# Mutational analysis of a nanobody designed against a BrnT family toxin

The target was a BrnT family toxin from Sphingomonadaceae.

Target sequence: MRGFEIEYDEAKRLKILEERGIDLADAGLVFEGKYSELLDDRQYYGEDRFRVWGYLHGRRVSLVWTPHGNRRRIITMRHAHGNEHKARLQTLD

Starting nanobody (numbered sequentially along the chain, as is the target): EVQLVESGGGVVQPGGSLRLSCAASGFTLSDYVAYWYRQAAGIERELIAAISTAGYIYYVDSVKGRFTISRDNSENTMYLQMNSLRAEDTGLYYCARFDYPPQGGYDERLRRSWGQGTLVTVSS

The predicted pose of the binder on its target:
């Protein structure tokens, strides 16, 4: 079991579920596998944000999350191209 | 070949119950986000429930507390238990799965694989 809980905005969850076939509720699975993470410093919003490249059920994904107490708030998740994963994960396949 | 076959539709009285089935073949259902949609006459299909690969569930407000989605991985089948049915639940019910882009490719268009639909009629 993970040492943290996942949270997300329910309206965003529905939008991404319909548009991309990704359920933000599944984000914990990404953290249970191989992933790469870096601090998202493209903008300052008064909170740390992290970009993650990993896998959801064998498919390449990228997500953004921010800490909220003991929880990880998932901002978004999308499908990722192989070029991204090669750059971030040095894929061994 | 990817196939989804709905069954279990019929005619029921208001307040009644039905259990819809969506038998999947050609793929493993639990590897995909899967959906139930419904379509009333003259209206676009609307999402009513979904189950994620990890088994997390989503319902629209109009069916919460009355409908239950579930999945039996050993039968490769998804279900929709519909209780406390109302006249406005009348329509054609579809199951669907999301069609993910091929590895190494990218397709920005939304795609689904659909079943043929099963008709639910709620009338007194």

All structures and effects on binding described here came from computation, and none was measured.

## 1. F98->L

The CDR3 mutation F98->L gave a far lower predicted affinity than the starting design, which served as the first reference. The phenylalanine had rested against target R20 and G21, where a helix runs into a loop. Leucine kept the hydrophobic character but may have fitted this surface less well than a ring. No reliable complex was obtained to support that inference, and F98 was retained.

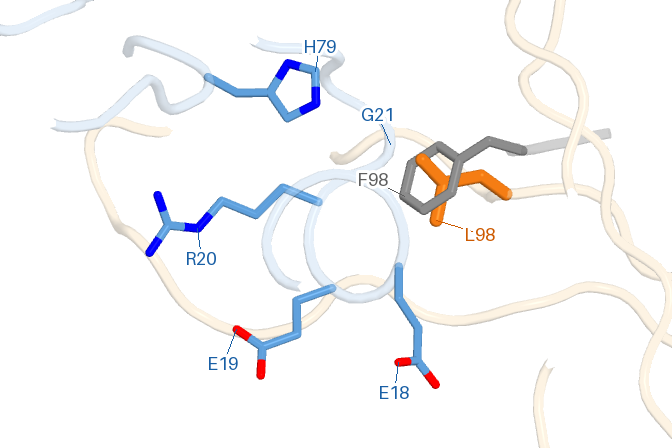
Close-up of F98->L, with the old side chain in gray, the new one in orange and target E18, E19, R20, G21 and H79 in blue. In every panel, a dashed line is a polar contact in that particular model; some don't hold up in repeat predictions, and the text doesn't count them.

## 2. G104->D

Predicted affinity was essentially unchanged by G104->D, also in CDR3. The glycine had only grazed target R60, and the aspartate made similarly marginal contact with target H81. The added negative charge formed no salt bridge with the nearby arginine, and the mutation was not carried forward.

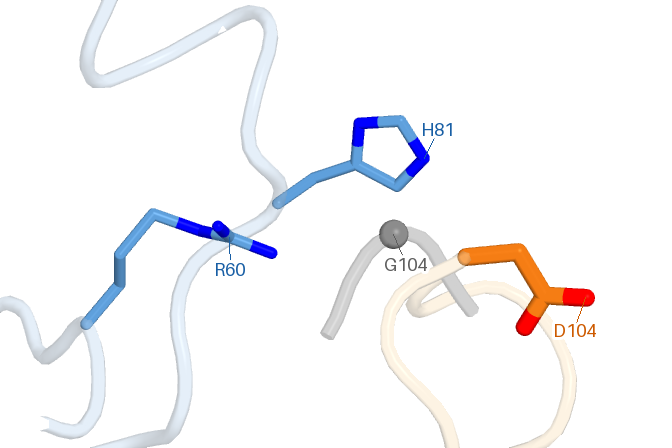
G104->D beside target R60 and H81.

## 3. V33->T

With V33->T in CDR1, predicted affinity was lower than that of the reference. The valine had lain against target L17 and G21. Threonine has nearly the same shape but exchanges a methyl group for a hydroxyl, which probably suited this nonpolar patch less well. The variant could not be placed on the target with confidence, and valine was kept.

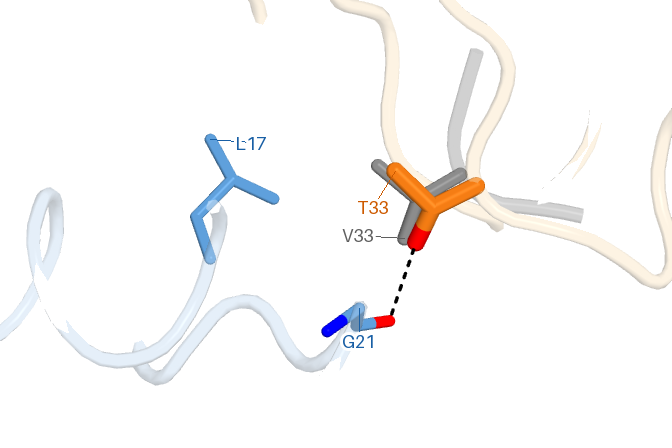
V33->T with target L17 and G21.

## 4. Y58->R

The CDR2 variant Y58->R had a much lower predicted affinity and was set aside. The tyrosine had covered L14 and L17, neighbouring leucines on one face of a target helix. A flexible, charged arginine was plausibly a poor substitute on that hydrophobic surface, although the modelled complex was too uncertain to show its contacts.

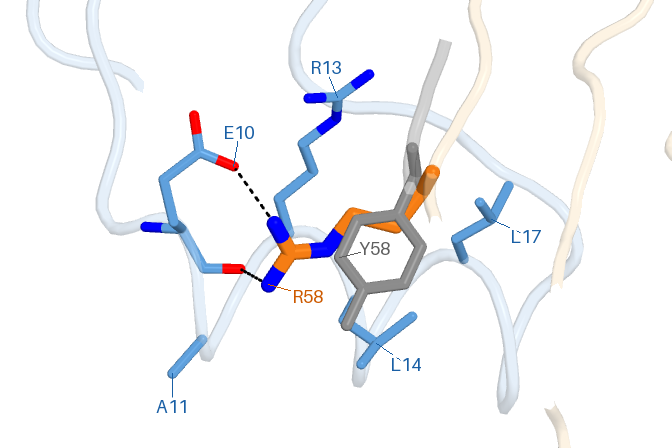
Y58->R alongside target E10, A11, R13, L14 and L17.

## 5. D107->S

Predicted affinity was far higher after D107->S in CDR3, and this variant became the reference. Neither side chain touched the target consistently, so direct contacts did not explain the gain. Elsewhere, binder F98 gained packing against target E19, binder L110 met target R20, and the backbone of binder G105 formed a hydrogen bond to target R60. Binder V33 lost contact with target G21. Removing the charge may have let the loop settle more favourably.

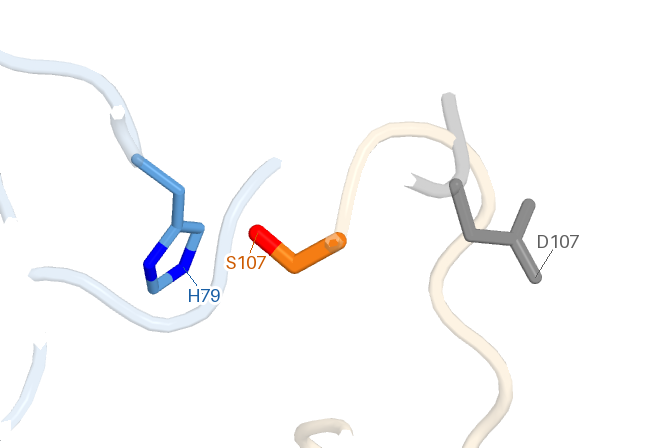
D107->S near target H79, with the old binder superimposed on the new pose.

## 6. F98->W

Relative to the new reference, F98->W lowered predicted affinity. The phenylalanine had spanned target E18 through G21, whereas tryptophan reached only E19 through G21. The hydrogen bond from binder R112 to the backbone of target E18 also disappeared. The bulkier indole may have disturbed the local fit of CDR3, and it was not adopted.

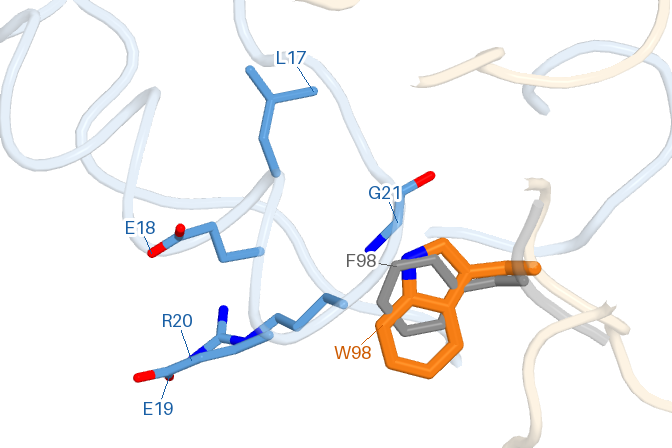
F98->W with the target stretch from L17 to G21.

## 7. F98->Q

A far lower predicted affinity followed F98->Q, leaving the reference unchanged. The ring that had lain along target E18 through G21 gave way to a flexible, polar amide. No dependable binding geometry emerged, but such a group would be expected to pay a penalty for leaving water unless it found hydrogen-bond partners.

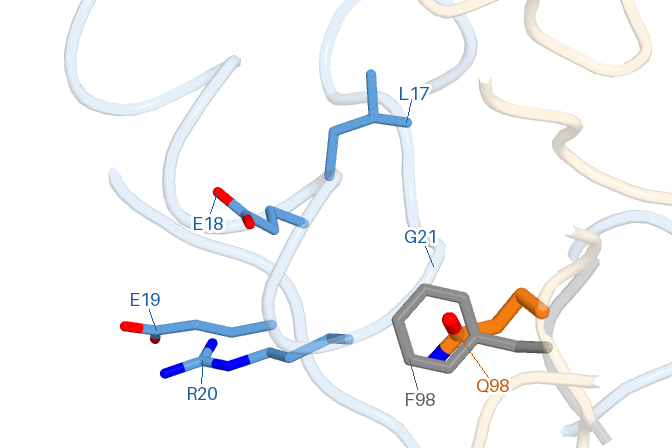
F98->Q shown with target L17, E18, E19, R20 and G21.

## 8. Y35->H

In CDR1, Y35->H made predicted affinity much lower and was discarded. The tyrosine had both packed against target L17 and hydrogen-bonded to its backbone. Histidine is smaller and more polar, so it may have covered the leucine poorly. Its actual contacts remained unknown because the position of the nanobody was uncertain.

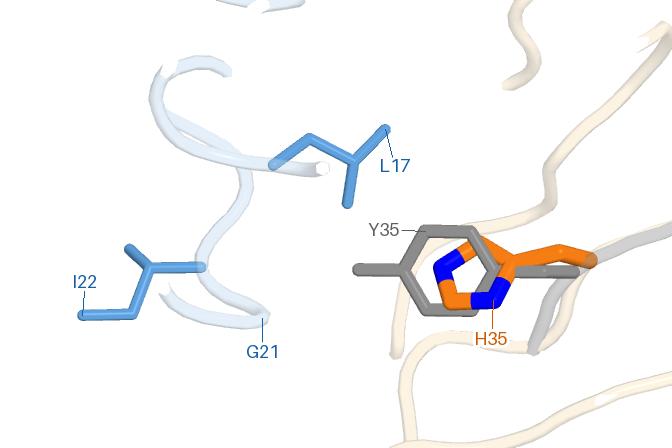
Y35->H next to target L17, G21 and I22.

## 9. Y35->F

Y35->F left predicted affinity about where it had been. Phenylalanine preserved the packing against target L17 but could not form the hydrogen bond to its backbone. Binder V33 regained contact with target G21, while binder G105 lost its bond to target R60. The result suggested that the ring mattered more than the hydroxyl here. The reference kept its tyrosine.

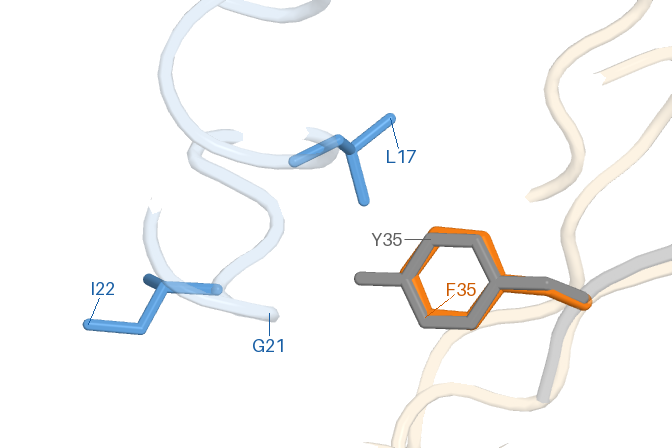
Y35->F with target L17, G21 and I22.

## 10. Y56->S

For Y56->S in CDR2, predicted affinity was higher, and the mutation joined D107->S in the reference. The tyrosine had leaned on target A25 and D26, whereas serine hydrogen-bonded to D26. A small hydrogen-bond donor may have suited this carboxylate better than a bulky ring. The gain came even though binder T53 lost its own bond to target D26 and binder S52 no longer packed against target D23.

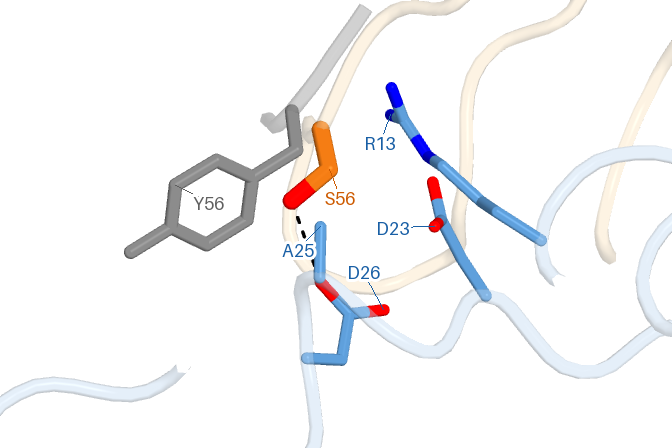
Y56->S among target R13, D23, A25 and D26.

## 11. Y35->I

The variant Y35->I had a lower predicted affinity than the updated reference and was dropped. Isoleucine scarcely reached target L17, giving up the tyrosine's packing and hydrogen bond. Binder L47 gained contact with target L14 and L17, as did binder S52 with target D23. However, binder S56 lost its bond to target D26, and binder I57 and Y58 lost their contacts with target R13. A shorter, branched side chain apparently could not stand in for the aromatic ring.

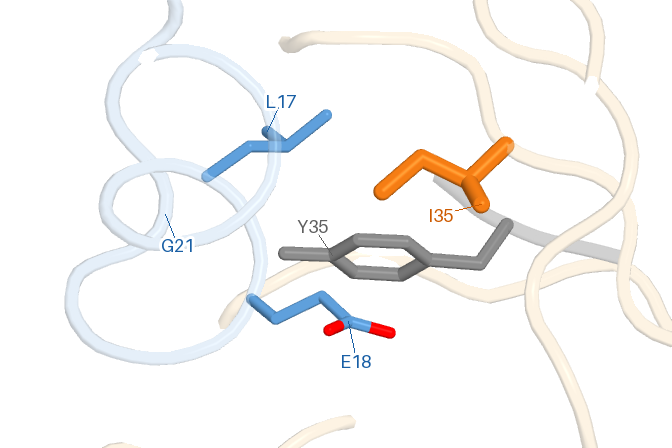
Y35->I beside target L17, E18 and G21.

## 12. Y100->R

Predicted affinity was far lower with Y100->R in CDR3. The tyrosine had nestled against target G21, R59 and H79 while hydrogen-bonding to the G21 backbone. Arginine retained only the contact with R59 and brought its own positive charge close to that residue. Repulsion probably compounded the lost interactions, and Y100 was kept.

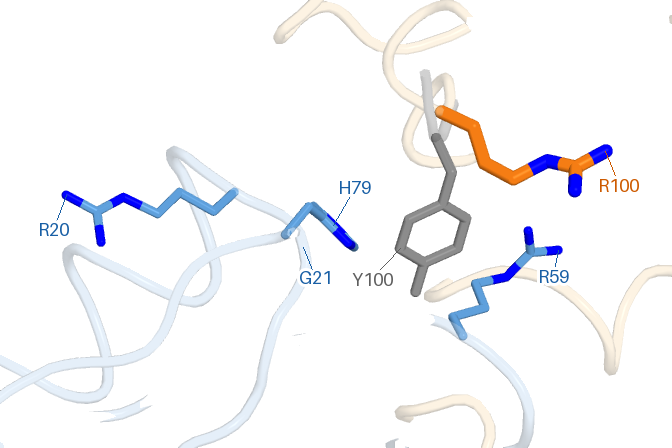
Y100->R with target R20, G21, R59 and H79.

## 13. F98->P

F98->P produced a higher predicted affinity and entered the reference alongside Y56->S + D107->S. Proline touched only target G21, where phenylalanine had also reached E19 and R20, but a new main-chain hydrogen bond linked binder L110 to target E19. Because proline restricts the backbone, it may have held CDR3 in a shape that more than repaid the lost packing.

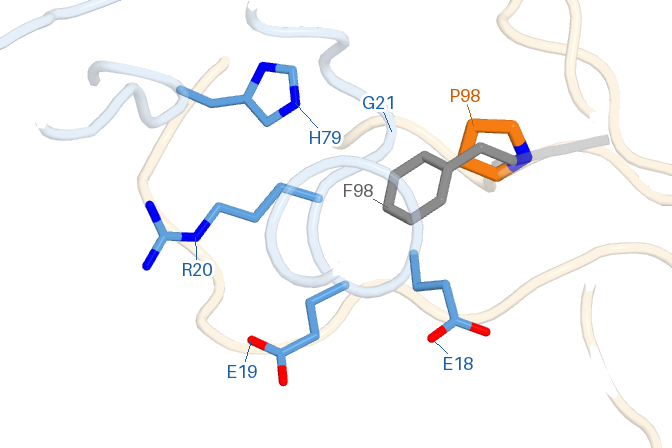
F98->P near target E18, E19, R20, G21 and H79.

## 14. P98->Q

With P98->Q, predicted affinity was much lower, so proline stayed. Glutamine still touched target G21, but binder V33 lost its packing against target L17 and G21, and binder Y100 no longer packed against G21. A new hydrogen bond from binder T53 to target H57 and contact between binder Y106 and target H81 did not compensate. Position 98 therefore seemed to act partly by positioning other interface residues.

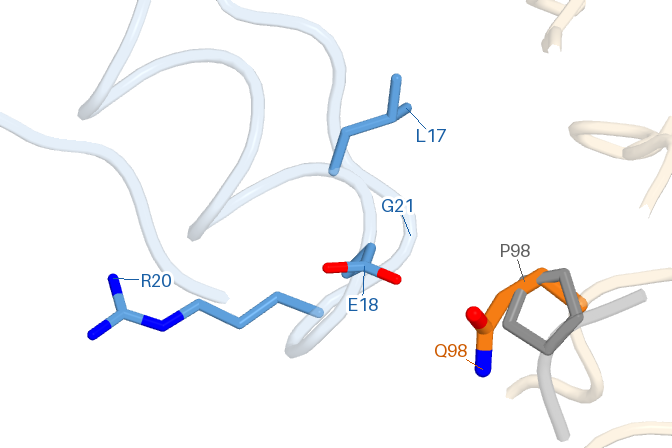
P98->Q alongside target L17, E18, R20 and G21.

## 15. Y58->F

No appreciable change in predicted affinity accompanied Y58->F. Phenylalanine lay against target R13, L14 and L17 just as tyrosine did in the reference. Taken with the arginine variant, this suggested that the aromatic ring supplied the useful interaction and that the hydroxyl was dispensable. The mutation was not carried forward.

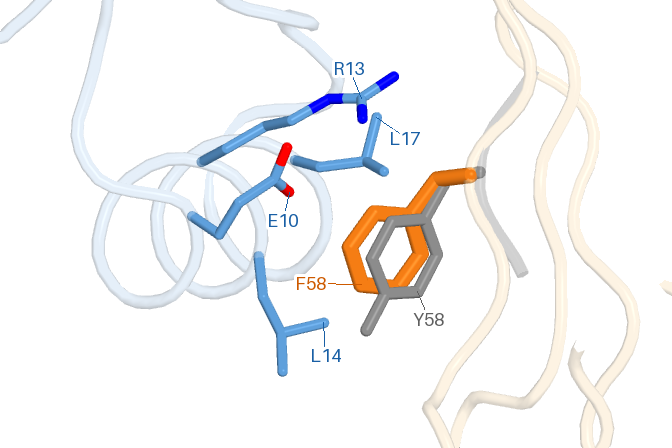
Y58->F with target E10, R13, L14 and L17.

## 16. Y100->L

Y100->L lowered predicted affinity and was not retained. Leucine kept contact with target R59 but lost the tyrosine's packing against G21 and H79 and its hydrogen bond to G21. The backbone of binder P101 replaced that of binder D31 in bonding to target R59, and binder Y106 met target H81. The penalty was milder than with arginine, plausibly because leucine introduced no repelling charge.

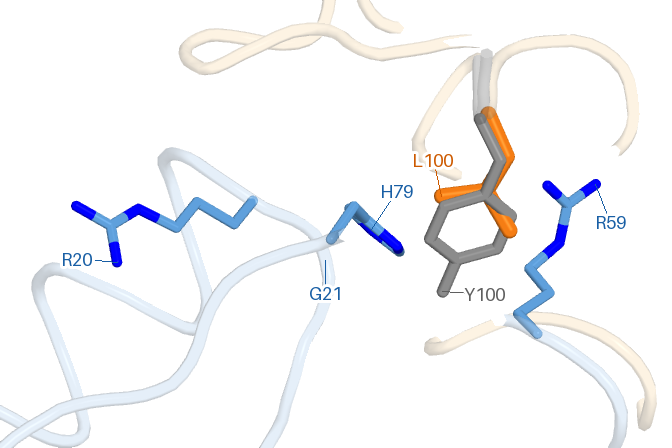
Y100->L beside target R20, G21, R59 and H79.

## The final design and the preferences of the target

The best design carried Y56->S + F98->P + D107->S. Its predicted affinity was far higher than that of the starting nanobody, and its interface was modelled with confidence.

Final sequence: EVQLVESGGGVVQPGGSLRLSCAASGFTLSDYVAYWYRQAAGIERELIAAISTAGSIYYVDSVKGRFTISRDNSENTMYLQMNSLRAEDTGLYYCARPDYPPQGGYSERLRRSWGQGTLVTVSS

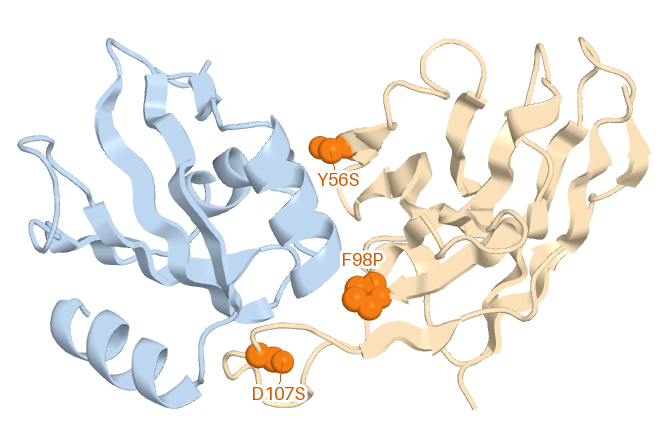
The whole final complex, with the target in pale blue, the binder in pale orange and the side chains that differ from the start as orange spheres.

In the final model, binder V33, Y35, A50 and Y58 surrounded target L17, while binder V33, P98 and Y100 covered target G21. Polar interactions flanked this patch. Binder S52 and S56 hydrogen-bonded to target D26, binder Y37 and R112 did so to target E18, and binder R109 formed a salt bridge with target E19. Backbone groups of the nanobody also engaged target R13, E19, R59, R60 and A80.

The predictions favoured nonpolar cover for target L17, with valine over threonine at binder position 33 and either tyrosine or phenylalanine at 35 and 58. At binder position 100 they preferred tyrosine, which combined broad packing with a hydrogen bond to the target backbone. Serine was favoured at 56, opposite target D26, and at 107, where its effect appeared indirect. Proline was preferred at 98, followed by phenylalanine, suggesting that loop shape counted for more there than contact area. The predictions argued against histidine or isoleucine at 35, against leucine, glutamine or tryptophan at 98, and against leucine at 100. They also strongly disfavoured arginine at 58, facing the target's leucines, and at 100, beside target R59.